The target is a YlxP-like protein from Thermincola.

Target sequence: MFVGICSVDIHIPWARSLKDKRQELKGIIDKLKNRFNVSVAEVAAQDFWQHAVLGISTVSASADLTRQTLQKAVDYIEENANVEVVDFNIEVL

Starting nanobody, numbered sequentially along the chain: EVQLVESGGGLVQAGGSLRLSCAASGFTGGIAEGTWYRQAPGKEREWVAAISESGNTRYADSVKGRFTISRDNSKNTVYLQMNSLKPEDTAVYYCNVGIAISPDSGAEYWGQGTQVTVSS

Folding the sequences together gives this model.
Amino acid sequence: MFVGICSVDIHIPWARSLKDKRQELKGIIDKLKNRFNVSVAEVAAQDFWQHAVLGISTVSASADLTRQTLQKAVDYIEENANVEVVDFNIEVL
Amino acid sequence: EVQLVESGGGLVQAGGSLRLSCAASGFTGGIAEGTWYRQAPGKEREWVAAISESGNTRYADSVKGRFTISRDNSKNTVYLQMNSLKPEDTAVYYCNVGIAISPDSGAEYWGQGTQVTVSS
């Protein structure tokens, strides 16, 4: 059994309130959950207008598949969300 | 009218320290979010550090452990304490301040920039 953990550091330079950020993040989180077998939440920077850290996790029988799912989730954010991915980290346990 | 006054820049030798200040005035209430950016010649502006309304801080990896962002709400001022300065920290430093207009809306303001030059 392999558990994948990913943190994604996000910058939202147009956000001018917590409400702006919250709306953008809700859209991202919903889309990720619909497309991938992942659990997703904002895990840090909750009180910043223009910064967020998303935590993403998944489990499978294959370390390669677990890492691939998380990489695809990050790629999806970069391609389909109106945010900047500043950094991310993937760890398979 | 909202005004930002940046100060504290200058020339310093590597290993030295500077403290930047960004004083905001011309509004009611307080600073919601304070941010420092920097821009070296020929490079894009990069984010350096941010401080939230509740006082939580975030730093770019390149400055973690060396720079400290802080705020003094009684003076509506955001600070950047820069220690262990390196030549690669040479840049114009810009203050960015977010001010809430309503519970659901805010505005941001930029300072004019202050030069920091670190010589080896």

All structures and effects described here come from computer prediction, and none has been confirmed by experiment.

What happens when the binder takes R58→N + G98→T? The predicted effect is strongly negative. R58, in CDR2, forms a salt bridge with the target's D9 and rests against its F48 and H51, while G98, in CDR3, only grazes the target's W49. Asparagine is too short and lacks the charge to replace arginine, but the variant cannot be placed reliably on the target, and either substitution could be responsible.

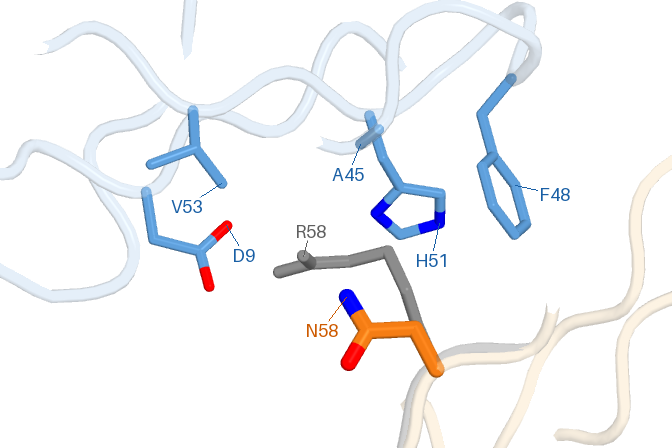
R58→N laid onto the earlier pose near target D9, F48 and H51, with the old side chain gray, the new one orange and target residues blue. Dashes in these pictures mark polar contacts in a single prediction; the text counts only contacts that most of the models share.

How does the starting design respond to E33→K + A100→V? Again the predicted effect is strongly negative. E33, in CDR1, lies against the target's F48 and W49 and hydrogen-bonds to the W49 backbone; A100, in CDR3, just brushes W49. Lysine cannot accept a hydrogen bond as glutamate can, and valine adds bulk. Either might matter, but the variant's position is too uncertain to tell.

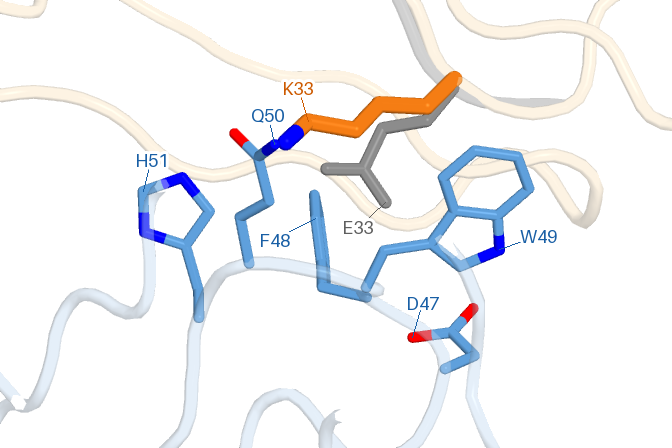
E33→K laid onto the earlier pose beside target F48, W49 and Q50.

What does G98→T do alone? Its predicted effect is negative, and the binding arrangement becomes uncertain. Threonine's polar side chain, branched close to the backbone, may fit poorly beside the target's W49. The loss is smaller than in the first step, which suggests that R58→N did additional harm there.

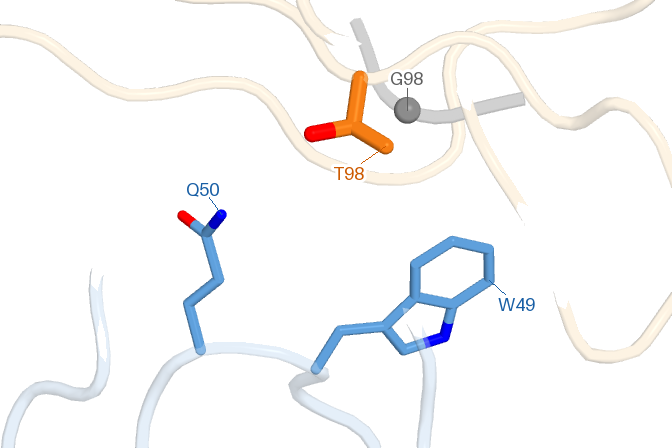
G98→T beside target W49 and Q50.

Does S105→A, in CDR3, make a difference? It does, with a negative predicted effect. S105 has only glancing contact with the target's loop residues R16 and S17, and the variant has no dependable placement, so the contacts do not explain the loss. The serine hydroxyl may help shape the binder's own loop.

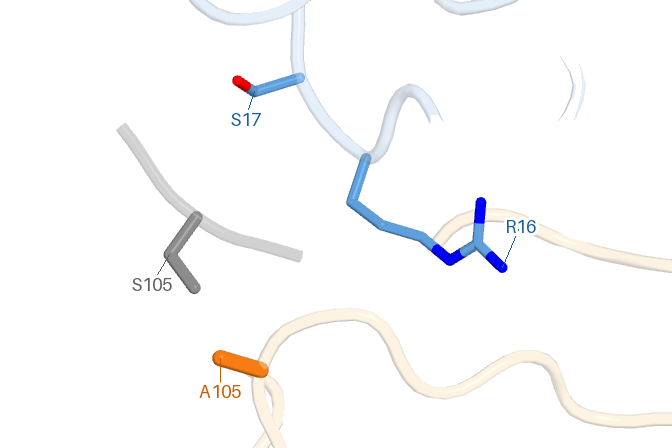
S105→A laid onto the earlier pose near target R16 and S17.

What comes of A32→T + E33→D + S105→D? The predicted effect is negative, with no clear binding arrangement. A32, in CDR1, sits against the target's W49, where threonine would need more room. Aspartate keeps the charge of E33 but shortens its reach toward the W49 backbone, and S105 again loses its hydroxyl. Their shares of the loss cannot be separated.

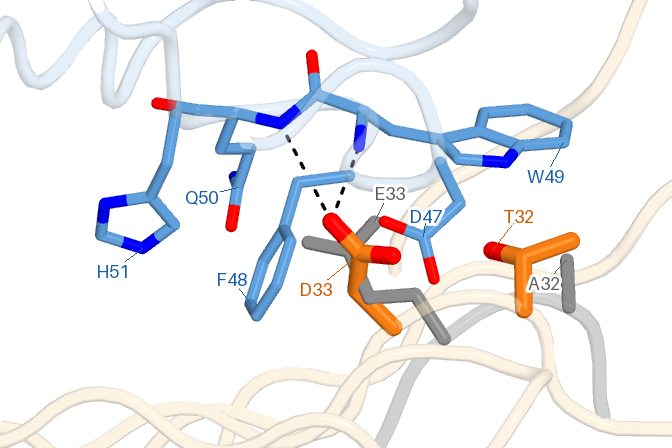
E33→D and A32→T near target F48, W49 and Q50.

How do the side chains of A32→M + R58→Y + G98→W fare? Together they have a strongly negative predicted effect. Methionine and tryptophan replace two very small residues beside the target's W49, and tyrosine cannot form a salt bridge with its D9. Crowding and lost charge are both plausible causes, though the complex is too uncertain to show either.

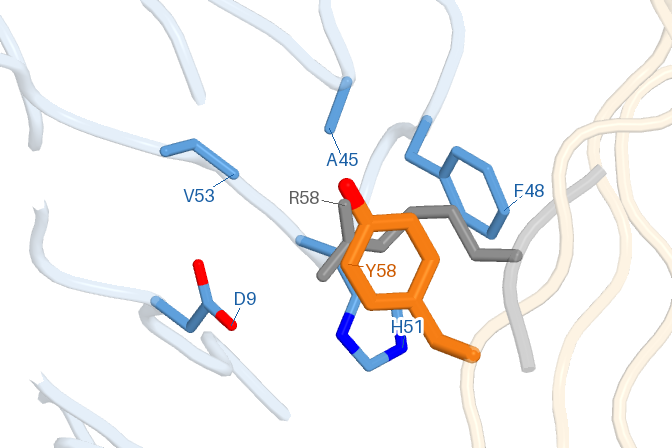
R58→Y near target D9, F48 and H51.

What about G34→A + E108→S? The predicted effect is positive, and this variant becomes the working design. Position 34, in CDR1, has no consistent contact with the target before or after. E108, in CDR3, lay against the target's R16 and formed a salt bridge with it, whereas serine hardly reaches it. The contacts do not account for the gain, but they suggest that this bridge is dispensable. Exposed charge pairs often contribute little because water competes for both partners.

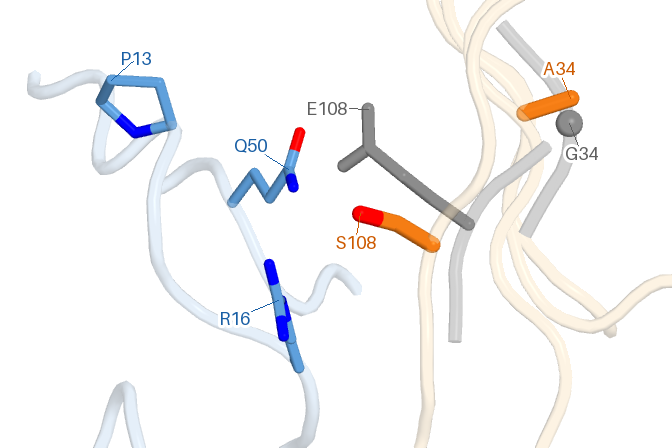
E108→S and G34→A, with target P13, R16 and Q50.

Does A100→S change anything? The predicted effect is neutral, so A100 stays. Alanine and serine both make only faint contact with the target's W49, and the added hydroxyl finds no partner on the target.

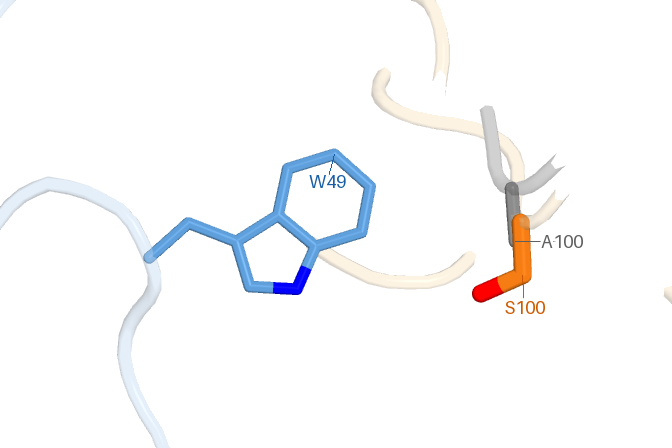
A100→S beside target W49.

What follows from R58→K? A positive predicted effect, and the working design keeps the lysine. It retains the salt bridge with the target's D9 and the contacts with F48 and H51, giving up only arginine's contact with A45. Its slimmer tip may fit this spot more easily. The variants with uncharged asparagine or tyrosine here both lost ground, which is consistent with a need for positive charge, although both carried other substitutions.

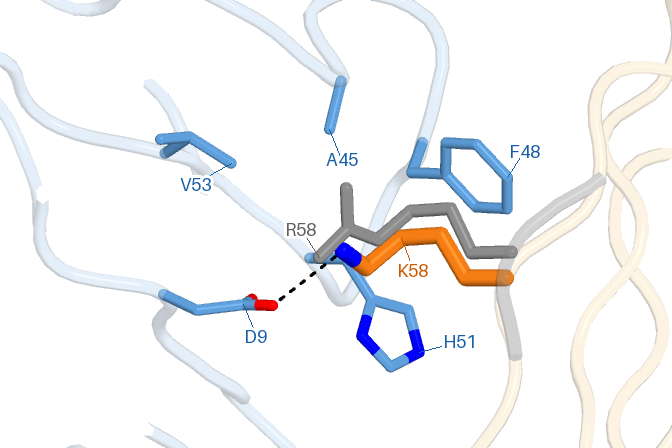
R58→K among target D9, A45, F48 and H51.

And G98→D? Here the predicted effect is negative. Where glycine only skimmed the target's W49, aspartate presses against it and hydrogen-bonds to Q50. More contact is not necessarily better: taking a charged group out of water to sit by an aromatic ring may cost more than the hydrogen bond repays.

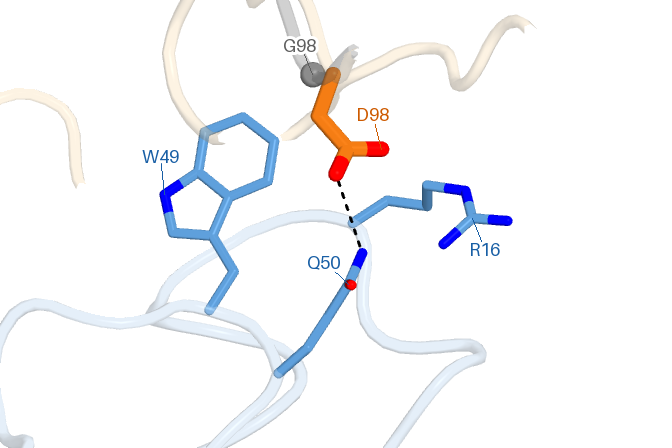
G98→D near target R16, W49 and Q50.

Where does E33→P + T57→V + D104→R lead? To a strongly negative predicted effect and no reliable placement. In the working design, E33 hydrogen-bonds to the backbone of both W49 and Q50 on the target, which a proline side chain cannot do. T57, in CDR2, scarcely meets F48. D104, in CDR3, lies against the target's helix residue K19, where arginine would bring two positive charges together. The first and third substitutions are both suspects, but neither is isolated.

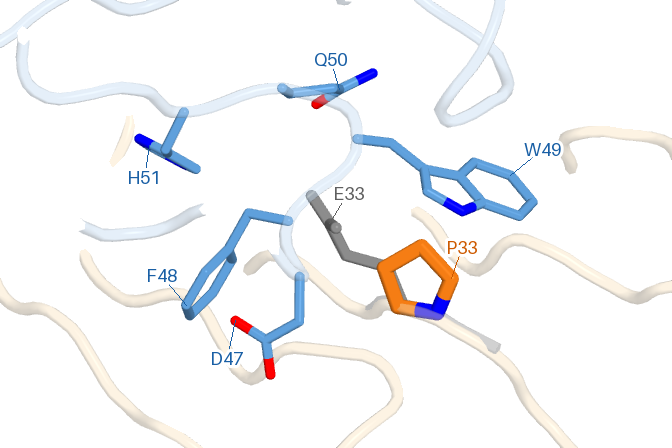
E33→P laid onto the earlier pose beside target F48, W49 and Q50.

What does G98→L do? The predicted effect is positive, and L98 joins the working design. Leucine fills space that glycine left open, settling against the target's W49 and Q50. Since threonine and aspartate both lost ground here, the likely lesson is that this spot suits a nonpolar side chain of moderate size, able to cover the tryptophan without burying a polar group.

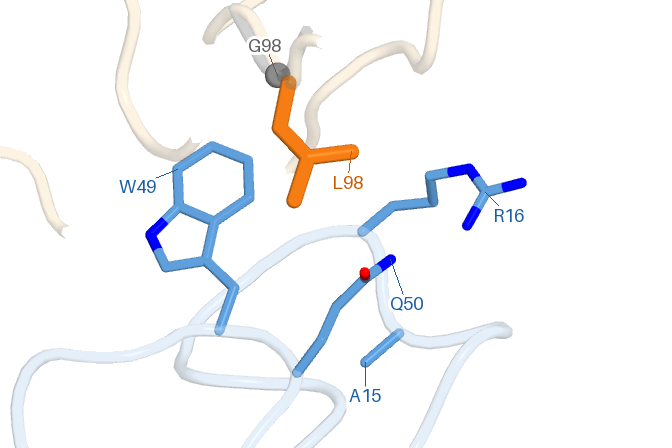
G98→L near target R16, W49 and Q50.

How does A34→G + T35→N + S54→T turn out? The predicted effect is positive, and all three are carried forward. Position 34 returns to glycine, still without a lasting target contact. In CDR1, N35 lightly touches the target's Q50 and H51, where threonine reached only Q50. In CDR2, T54 keeps serine's hydrogen bond to the target's D47 while adding a methyl group. These small differences do not reveal the source of the gain.

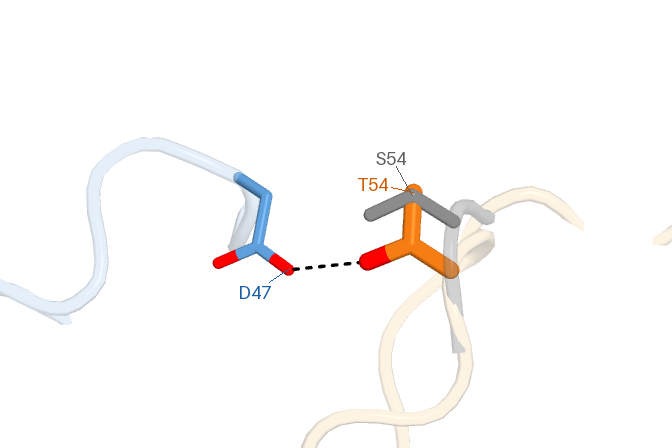
S54→T beside target D47.

What is the result of S52→R + N56→S + D104→N? The predicted effect is strongly negative. The binder's S52, T54 and N56 form a CDR2 cluster that hydrogen-bonds to the target's D47. S56 keeps that bond and the contact with F48, but R52 bonds to the D47 backbone instead and extends to W49. N104 leaves K19 and only brushes the target's S17, L18 and W49.

Elsewhere, the binder's N35 and Y37 gain hydrogen bonds to the target's H51 and H11, respectively, and framework residue W47 meets V86, while A100 loses its contact with W49. Such scattered changes suggest that the binder has shifted, perhaps to accommodate the arginine.

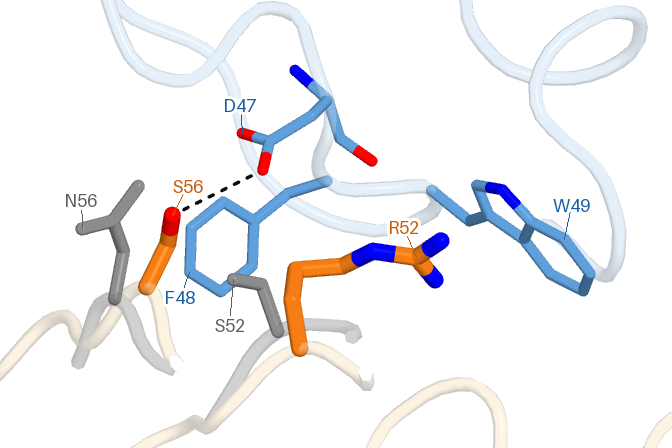
S52→R and N56→S near target D47, F48 and W49.

What happens with N96→W + L98→H in CDR3? This pair also has a strongly negative predicted effect. N96 had only slight contact with the target's Q50; tryptophan hydrogen-bonds to it and leans on P13. H98 keeps leucine's contacts with W49 and Q50, and also lies against R16 and bonds to its backbone. The binder's E33 and W47 gain contacts with Q50 and V86, respectively. None of these additions explains a loss. A polar residue at 98 or excess bulk at 96 could be responsible.

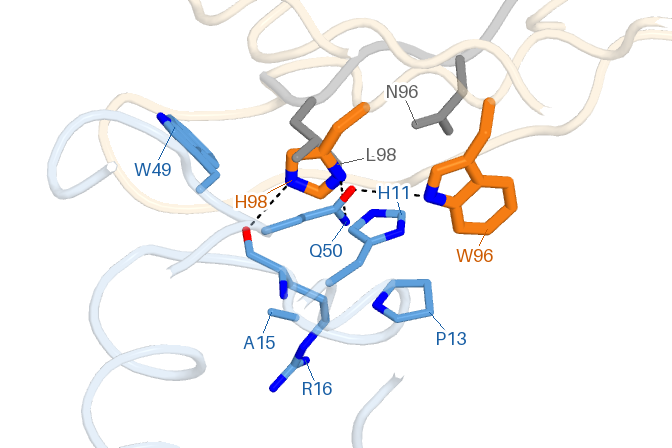
L98→H and N96→W among target P13, R16, W49 and Q50.

What does S52→G + L98→F bring? A negative predicted effect. Glycine loses serine's hydrogen bond and close contact with the target's D47, keeping only a trace of contact with F48. Phenylalanine covers W49 and Q50 and reaches R16. The binder's N35 and Y37 make new contacts with the target's H11, and N35 bonds to H51, but A32, W47 and A50 come away from W49, H11 and F48, respectively. The missing hydroxyl, the larger ring or both may unsettle the fit.

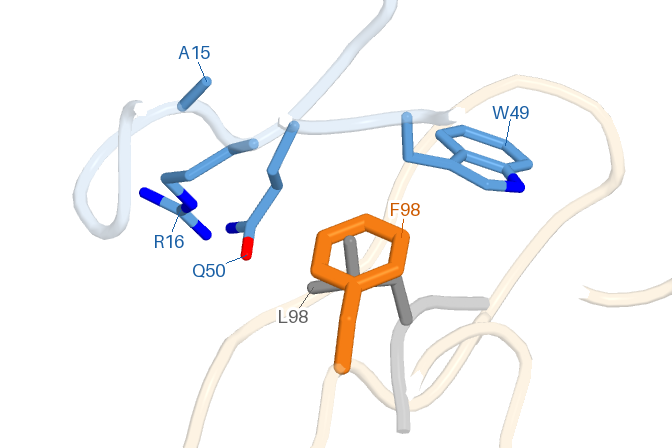
L98→F near target R16, W49 and Q50.

The best design overall is the working design, which differs from the start by T35→N + S54→T + R58→K + G98→L + E108→S. Its predicted improvement over the start is large, and its interface is modelled with confidence.

Final sequence: EVQLVESGGGLVQAGGSLRLSCAASGFTGGIAEGNWYRQAPGKEREWVAAISETGNTKYADSVKGRFTISRDNSKNTVYLQMNSLKPEDTAVYYCNVLIAISPDSGASYWGQGTQVTVSS

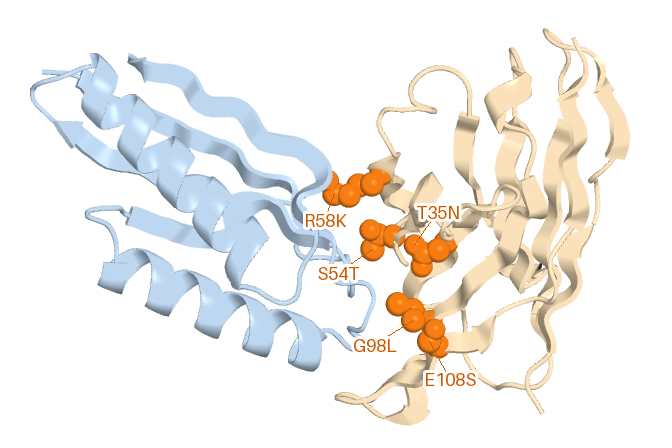
The final complex, with the target pale blue, the binder pale orange and the side chains that differ from the start shown as orange spheres.

The predictions favor a binder built around the target's loop from D47 to Q50. Target D47 takes hydrogen bonds from small polar side chains, here S52, T54 and N56. F48 and W49 are covered by the binder's A32, E33, A50 and A100, with E33 also bonding to the W49 and Q50 backbone. Position 98 does best with a medium-sized nonpolar residue, leucine, against W49 and Q50, and position 58 with a positive one, preferably lysine, facing D9. At the margins, the binder's W47 rests on the target's H11 and H51, D104 lies against K19, and the G106 backbone bonds to that of R16. S105 appears worth keeping, while a salt bridge to R16 seems optional. The binder's D61 remains near the like-charged target D87, an untested pairing.

The predictions disfavor threonine or aspartate at 98 and alanine at 105. With less certainty, because these came in combinations, they also argue against replacing E33 or S52, removing the charge at 58 or 104, and placing large rings at 96 or 98. Extra contacts alone are a poor guide here: the designs that fare best keep the existing polar partners and fill the space beside W49 without crowding it.